# A Binder for AcuB, Replacement by Replacement

## The problem this site poses

The target is the acetoin utilization protein AcuB, possibly one domain of it. The binder is a 63-residue miniprotein, with strands and loops followed by one helix.

Target sequence: MEQEVNVESIMSRRLVTVGFDDTLTTVKEIFDQANFHHLLVVEDGKLRGVVSDRDLLRAMSPFIGSNVENARDLATLNKRVHQIMSRQPLTLPPEATIADAIALFLANNISCIPIVAPTFEPVGIVSWRDILRAIADDKTADPEPAALGGPVEPEEPVQR

Starting binder sequence: SSLTVRQYRRKLPDGRYHIKLDIEAKDGTKLTVEYIEDPSGEVENVKFPPAEDYKKLLEILAQ

In silico complex, binder last:
Amino acid sequence: MEQEVNVESIMSRRLVTVGFDDTLTTVKEIFDQANFHHLLVVEDGKLRGVVSDRDLLRAMSPFIGSNVENARDLATLNKRVHQIMSRQPLTLPPEATIADAIALFLANNISCIPIVAPTFEPVGIVSWRDILRAIADDKTADPEPAALGGPVEPEEPVQR
Amino acid sequence: SSLTVRQYRRKLPDGRYHIKLDIEAKDGTKLTVEYIEDPSGEVENVKFPPAEDYKKLLEILAQ
């Protein structure tokens, strides 16, 4: 529908959350079990922060799970979510446009945007993948194979 | 509103993919978006054109 192309229409509604006092053991278990890169930190029904898999890796010992692991290594998993989380995540309301989300991603070094209700309760998450999928899924046209001309890129690395 | 999107995909030596989207709107506006995608589907290094070039596209998407 033309008037309804907003973040609510493209966002992921499957939210995985933790609280302030959850340990990094819990966070690690969640990231190990699923293909998530971010967890929402929720207290009192409100979004308080975000923890990324990179945040976890920075906070935990690299020796955990190895045969040289010791008590100091294991103690790094006793840290609590509030000690490592990104506070004050950038958010959007559900009625924000895809353009608003693109602008926020382009202006900031972030990898996800939590979508929050007026009460600051999280209702979804938007990533670049969601946006790119929405752009690519214009249902009024299909790419023509002949128009691609069979472009074959070399095996050489892509320069940025 | 409608768009034509052509996707070009190239595998990198490290196993990630370089993706290029050539986008054309009905009014003739043409844009290119490039990014890297890892095998898990995580997207990084998004290169979007300047705001003045993609505003027409986003207005179409926002309608």

What must a small protein offer this surface? The target's helices present a greasy patch: Ile98, Ala99, Ile102, Leu106, Leu132 and Ile135. Around it lie polar and charged groups, including Asn35, His37, Arg54 and Arg129. A binder has to bury oily side chains in the middle and match charge and hydrogen bonds at the edge.

The starting binder covers the patch with Phe48, Tyr54 and Leu58, while Val43 and Val46 reach target Trp128. At the rim, its Glu37 forms a salt bridge with target Arg129, and the backbones of its Ser40 and Gly41 hydrogen-bond to target Asn35 and Arg129.

Everything below is computed: a structure prediction model's scoring of the interface, not a laboratory test, determines how each replacement is judged. The parent is the best design so far, and each trial is compared with it.

## Arg6Val/Glu37Lys

Q: The parent is the starting design. Arg6, on strand 1, has no steady contact with the target. Glu37, on strand 3, forms the salt bridge with target Arg129. What happens when Arg6 becomes valine and Glu37 becomes lysine?

A: Predicted affinity is lower, and the parent stays. The model no longer places the binder with confidence, so no new contacts can be read. A likely contributor is charge: lysine would put a positive group where a negative one had met the target's arginine. The two replacements were made together, so their shares cannot be separated.

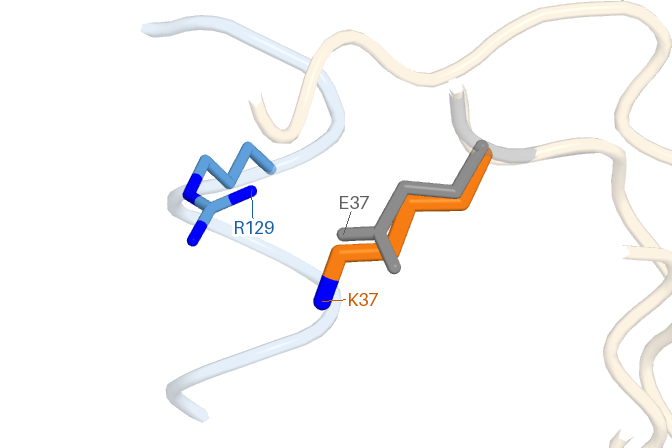
Close-up of Glu37Lys, with the old side chain in gray, the new one in orange and target Arg129 in blue. Here and below, any dashes link polar atoms that lie close in one sampled model; the text follows the consensus of the predictions, so the two can differ.

## Ser2Gln/Tyr8Phe

Q: Ser2 sits in the loop at the start of the chain and Tyr8 on strand 1. Neither holds a steady contact with the target. Does it matter if they become glutamine and phenylalanine?

A: Hardly. The variant scores level with the parent, which is kept. The binder's pose shifts, but neither new side chain finds a lasting partner. That probably explains the flat result: at this stage, both positions lie outside the working interface.

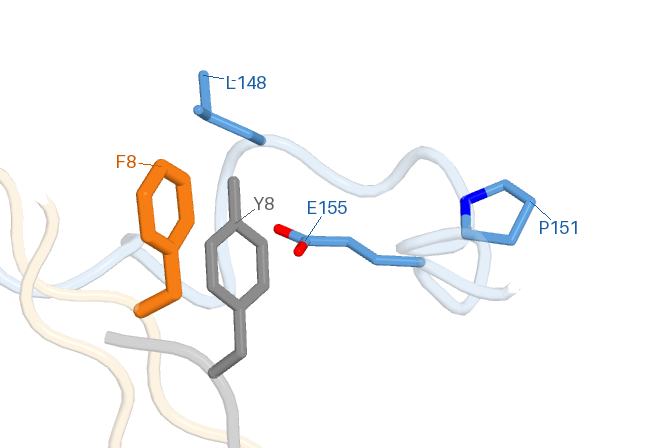
Close-up of Tyr8Phe, with target Leu148, Pro151 and Glu155 drawn.

## Ser2Gly/Leu3Tyr

Q: Here Ser2, still without a target contact, becomes glycine, and Leu3, at the start of strand 1, becomes tyrosine. Leu3 only grazes target Thr140. What does a larger aromatic residue do there?

A: Predicted affinity is essentially unchanged, and the starting design remains the parent. In a shifted pose, Tyr3 makes only a marginal contact with target Ile135, and Gly2 touches nothing steadily. One slight contact has replaced another, which fits the lack of movement.

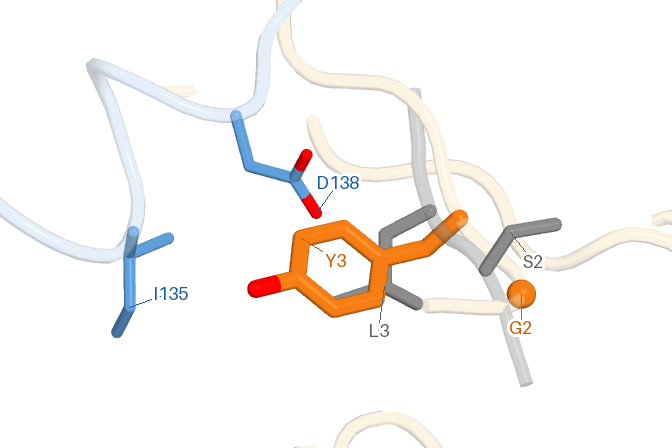
Close-up of Leu3Tyr and Ser2Gly, with target Ile135 and Asp138 drawn.

## Gln7Arg/Val33Ile

Q: Gln7, on strand 1, has no steady target contact. Val33, on strand 3, makes slight contact with target Leu132. What if the first becomes arginine and the second isoleucine?

A: The variant is expected to be a much stronger binder, and it becomes the parent. Arg7 forms a salt bridge with target Asp142, and Ile33 packs against target Ile135. Binder Val5 also gains a contact with target Ala136. There are losses too: the hydrogen bond from Gly41's backbone to Arg129, and Tyr54's contact with Leu106. A new pairing of opposite charges and a larger oily side chain plausibly help, but the trial does not divide the credit.

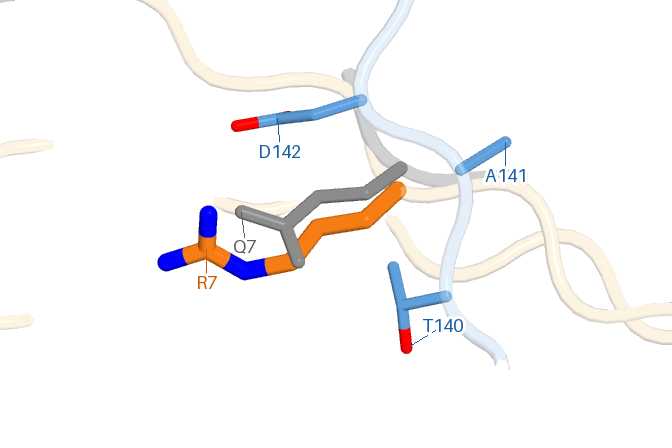
Close-up of Gln7Arg, with target Thr140, Ala141 and Asp142 drawn.

## Ala25Leu

Q: Ala25 is on strand 2, with no steady target contact. Can leucine at such a position alter binding?

A: Yes, according to the model: predicted affinity is higher, and Ala25Leu is carried forward. Leu25 still does not touch the target. The one recorded gain is elsewhere, where Gly41's backbone again hydrogen-bonds to target Arg129. The effect must be indirect, and the contacts do not show how it arises.

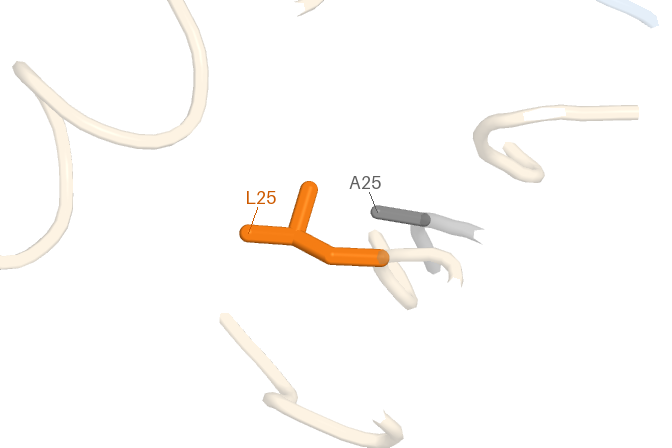
Close-up of Ala25Leu, where no target residue is close enough to be drawn.

## Asp22Asn

Q: Asp22, also on strand 2, has no steady contact with the target. What follows from removing its negative charge while keeping a side chain of similar size?

A: Nothing much: the variant scores about level with the parent, which stays in place. Asn22 has no steady target contact either. With no partner before or after, a neutral outcome is unsurprising.

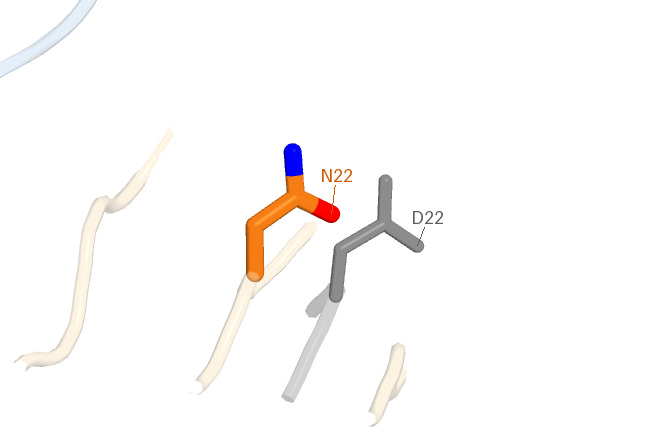
Close-up of Asp22Asn, where no target residue is close enough to be drawn.

## Tyr8Phe/Leu58Lys

Q: In the current parent, Tyr8 packs against target Pro143 and Val152. Leu58, on the helix, sits against target Ile98, Ala99 and Ile102. How does the interface take phenylalanine at 8 and lysine at 58?

A: It scores far below the parent, which is retained. Phe8 moves to target Leu148, while Lys58 keeps only Ala99. The pose shifts, and Ile33 and Leu57 both lose their contact with target Ile135. Placing a charged side chain against an oily patch is the likelier cause, though Tyr8Phe was not tested separately in this parent.

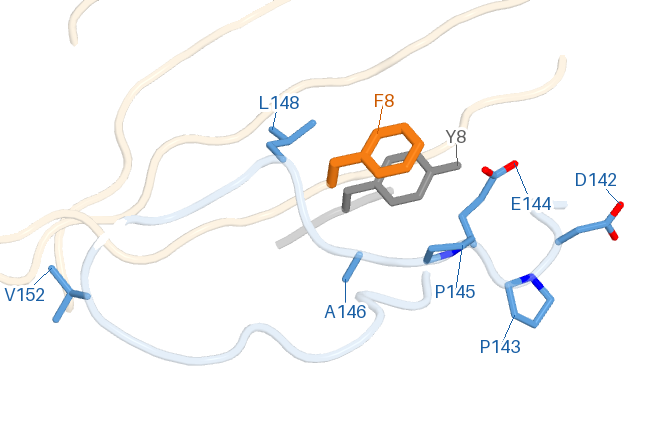
Close-up of Tyr8Phe, with target Asp142, Pro143, Glu144, Pro145, Ala146, Leu148 and Val152 drawn.

## Arg10His/Tyr17Glu/Tyr35Met

Q: Arg10, on strand 1, packs on target Gly150. Tyr17, on strand 2, has no steady target contact, and Tyr35, on strand 3, lies against target Leu132. What if they become histidine, glutamate and methionine?

A: The variant is expected to be a much weaker binder, so the parent is unchanged. The model finds no placement it trusts, leaving no new contacts to interpret. Three replacements arrived at once, and nothing here shows which of them did the damage.

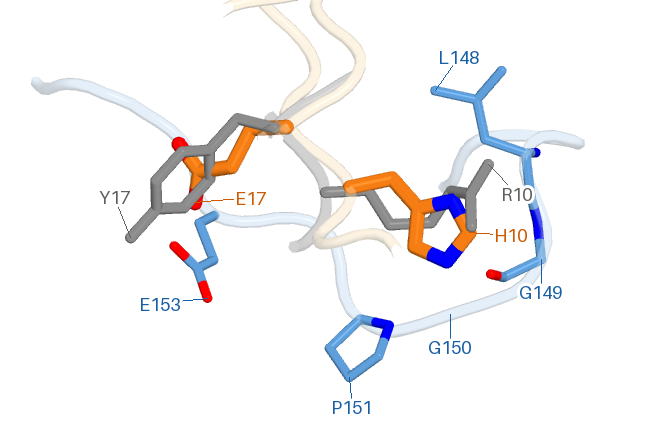
Close-up of Arg10His and Tyr17Glu, with target Leu148, Gly149, Gly150, Pro151 and Glu153 drawn.

## Leu61Phe

Q: Leu61, near the end of the helix, packs on target Ile135. Does a flat aromatic ring serve better there?

A: Not by this prediction: affinity is lower, and leucine stays. Yet Phe61 touches more of the target, reaching Val5, Ala134 and Ile135 in a shifted pose. Those contacts do not explain the loss. It is a useful reminder that more contacts need not mean a better interface.

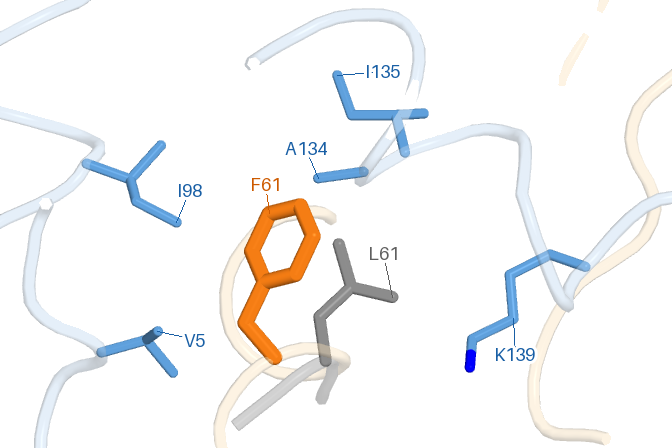
Close-up of Leu61Phe, with target Val5, Ile98, Ala134, Ile135 and Lys139 drawn.

## Leu21Ile/Leu57Met

Q: Leu21, on strand 2, lightly touches target Leu132 and Ala136. Leu57, on the helix, packs on target Ile135. Is anything altered by isoleucine at 21 and methionine at 57?

A: The two designs score about the same, and the parent is kept. Ile21 settles more firmly on Ala136, Met57 holds on to Ile135, and Leu61 gains a contact with target Arg160. Both positions swap one oily side chain for another, which probably accounts for the small effect.

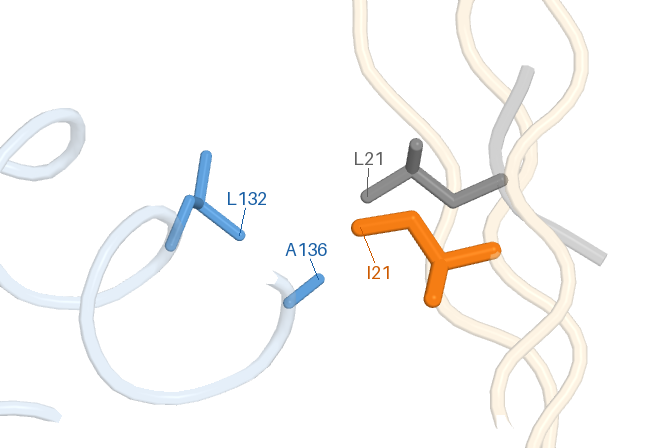
Close-up of Leu21Ile, with target Leu132 and Ala136 drawn.

## Glu42Gly/Leu57Phe

Q: Glu42, on strand 4, hydrogen-bonds to target His37 and packs on it, although it also lies near the like charge of target Asp53. Leu57 still packs on Ile135. What happens when they become glycine and phenylalanine?

A: Predicted affinity is far lower, and the parent stays. Gly42 retains only a faint contact with His37, while Phe57 still reaches Ile135. Tyr54 trades Ile102 for Leu106, and both Ile33 and Phe48 lose Ile135. Glycine has no side chain with which to hold the histidine, a plausible part of the loss, but the bulkier Phe57 may share the blame.

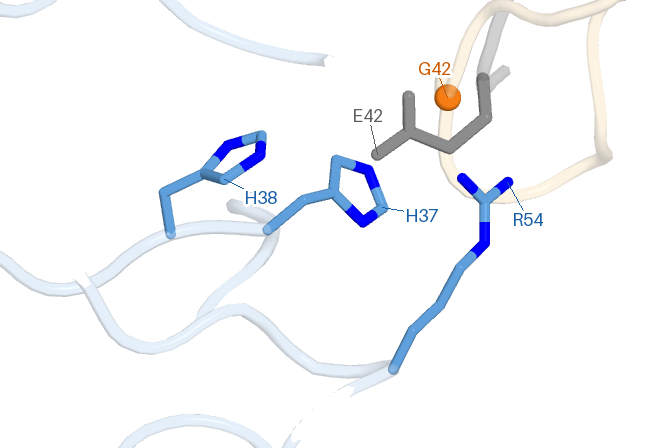
Close-up of Glu42Gly, with target His37, His38 and Arg54 drawn.

## Leu3Tyr/Asp22Asn/Leu61Tyr

Q: Leu3 now packs on target Lys139, Asp22 has no steady target contact, and Leu61 packs on Ile135. What do tyrosine at 3, asparagine at 22 and tyrosine at 61 do together?

A: The trio scores above the parent and replaces it. Tyr3 keeps Lys139 and adds a hydrogen bond from its side chain to the backbone of target Ile135. Tyr61 packs on target Val5, Ile98 and Ala134. The pose shifts, Glu44 gains a salt bridge with target Arg54, and Ile33 loses Ile135. Asp22Asn was neutral alone in this same parent, so the gain more likely comes from the tyrosines, which can both pack and hydrogen-bond. Their separate shares remain unknown.

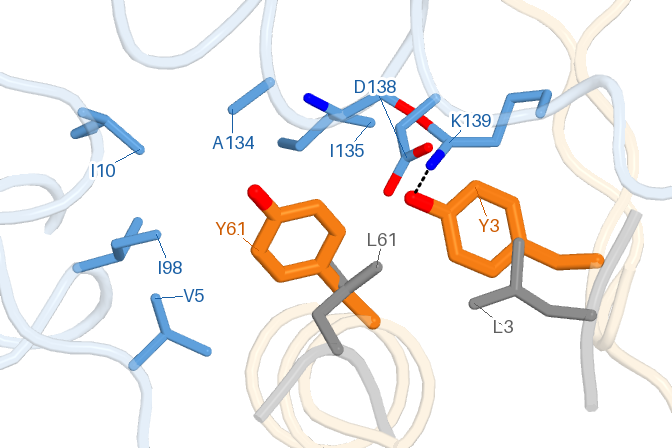
Close-up of Leu61Tyr and Leu3Tyr, with target Val5, Ile10, Ile98, Ala134, Ile135, Asp138 and Lys139 drawn.

## Lys55Ala

Q: Lys55, on the helix, only brushes target Ala99. Is its long side chain dispensable?

A: Apparently not: the alanine variant is expected to be a weaker binder, and lysine is kept. Ala55 has no steady target contact. In the shifted pose, Leu21 gains Ala136 and Leu58 gains Ile102, but Phe48 loses Ile135, Tyr61 loses Ala134 and Ala62 loses target Gln3. The slight contact given up at 55 seems too small to explain the result by itself.

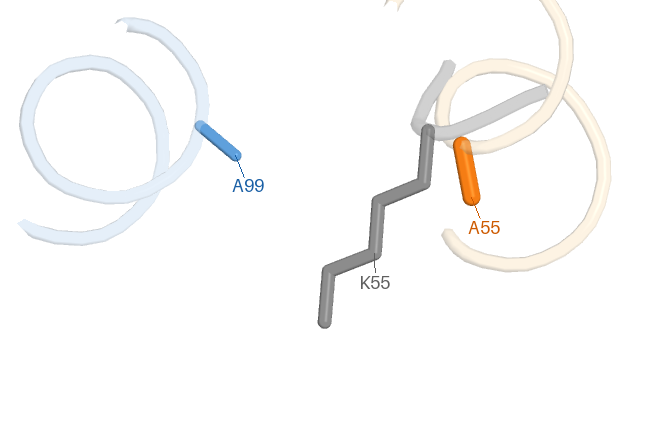
Close-up of Lys55Ala, with target Ala99 drawn.

## Leu58Val/Tyr61Phe

Q: Leu58 packs on target Ile98 and Ala99, and Tyr61 on target Val5, Ile98 and Ala134. What if one is shortened to valine and the other loses its hydroxyl, becoming phenylalanine?

A: Predicted affinity is lower, so the parent holds. Val58 keeps Ala99 but not Ile98. Phe61 keeps Val5 and Ile98 and exchanges Ala134 for Ile135, while Ala62 loses its contacts with target Gln3 and Glu4. Valine's shorter reach is one reasonable explanation, but the pairing leaves the cause open.

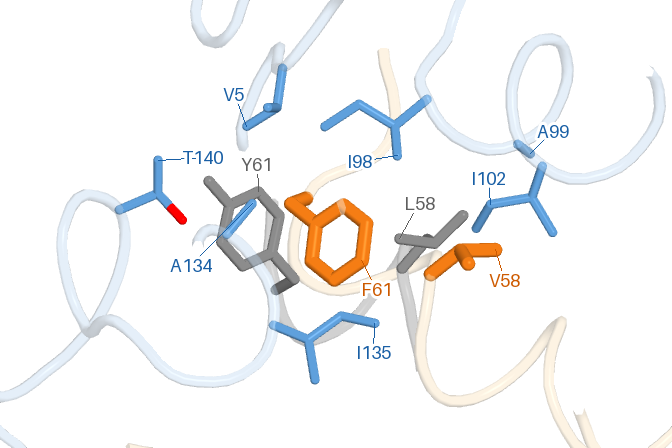
Close-up of Tyr61Phe and Leu58Val, with target Val5, Ile98, Ala99, Ile102, Ala134, Ile135 and Thr140 drawn.

## Ser40Asp

Q: Ser40, in the loop before strand 4, uses its backbone to hydrogen-bond to target Asn35. Does an aspartate side chain add anything?

A: No net change is predicted, and serine remains. The backbone of Asp40 bonds to both Asn35 and Arg129, and the residue packs on Asn35. Tyr3 also gains a contact with Ile135. Because the backbone supplies the hydrogen bonding here, the identity of the side chain may matter little.

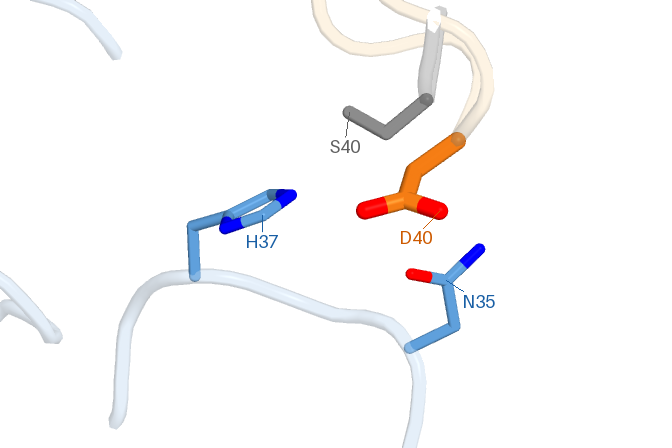
Close-up of Ser40Asp, with target Asn35 and His37 drawn.

## Val5Met/Tyr54Leu/Leu57Ala

Q: Binder Val5, on strand 1, packs on target Ala136. On the helix, Tyr54 covers Ile102 and Leu106, and Leu57 meets Ile135. What becomes of the interface with methionine, leucine and alanine in their places?

A: It scores far below the parent, which stays. The model cannot settle the binder's position, so the new residues have no reliable contacts. Trimming two helix side chains that face the oily patch may well contribute, but the trial cannot single out any of the three replacements.

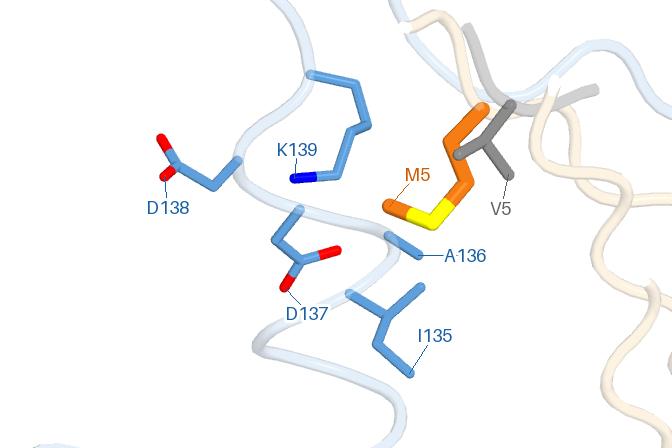
Close-up of Val5Met, with target Ile135, Ala136, Asp137, Asp138 and Lys139 drawn.

## Arg9Phe/Val46Phe/Tyr54Ile

Q: Arg9, on strand 1, has no steady target contact. Val46, in a loop, packs on target Trp128, and Tyr54 again covers Ile102 and Leu106. What if the first two become phenylalanine and the third isoleucine?

A: A much weaker binder is expected, and the parent is unchanged. Once more the placement is too uncertain for contacts to be read. Loss of the aromatic ring at 54 may play a part, as may the extra bulk at 46, but the three changes cannot be told apart.

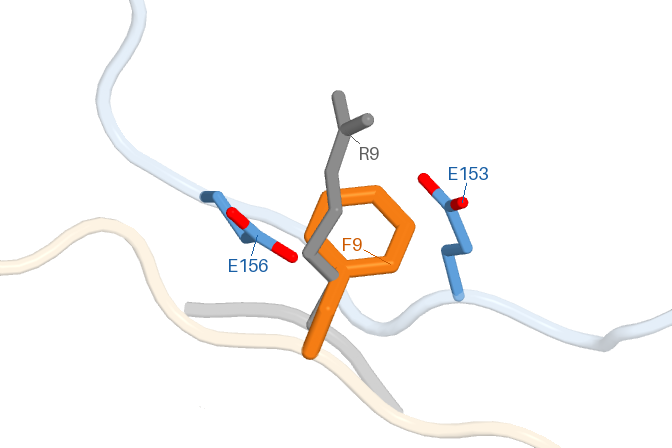
Close-up of Arg9Phe, with target Glu153 and Glu156 drawn.

## The design that stands

The overall best is the design set by Leu3Tyr/Asp22Asn/Leu61Tyr, which also carries Gln7Arg/Val33Ile and Ala25Leu. It scores far above the starting design, and its predicted interface is confident.

Final binder sequence: SSYTVRRYRRKLPDGRYHIKLNIELKDGTKLTIEYIEDPSGEVENVKFPPAEDYKKLLEIYAQ

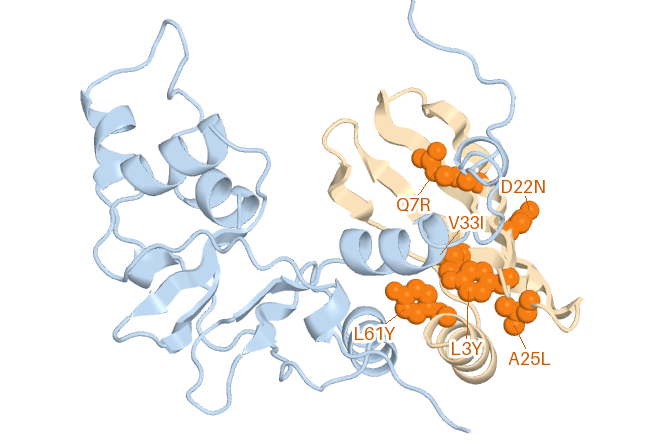
The whole final complex, with the target in pale blue, the binder in pale orange and the side chains that differ from the start shown as orange spheres.

## What this target wants from a binder

The predictions favor a helix that lays oily and aromatic side chains over the target's greasy patch. Tyr54 covers Ile102 and Leu106, and both trials that removed its ring fared far worse, though always in company. Position 58 favors leucine: lysine and valine each came with a loss, again alongside other changes. Position 57 tolerates methionine beside Leu21Ile, while phenylalanine and alanine appeared only in much weaker combinations. At 61, tyrosine belongs to the best design, and phenylalanine scored lower both alone and with Leu58Val.

From the strands and loops, Tyr35, Val43, Val46 and Phe48 complete the oily contact, and Tyr3 adds a hydrogen bond to the backbone of Ile135.

At the rim, charge should complement the target. Glu42 suits His37 and Glu44 pairs with Arg54. Arg7 paired with Asp142 when it was introduced, though that bridge is not among the final design's listed contacts. Lysine in place of Glu37, opposite Arg129, is best avoided, with the caveat that it was tried only alongside Arg6Val. The backbone at 40 and 41 bonds to Asn35 and Arg129, and position 40 accepts serine or aspartate.

Two cautions remain. Residues with little or no target contact can still matter, as Ala25Leu and Lys55Ala suggest, and added contacts do not guarantee a gain, as Leu61Phe shows. Whether any of these designs truly binds AcuB is a question for experiment.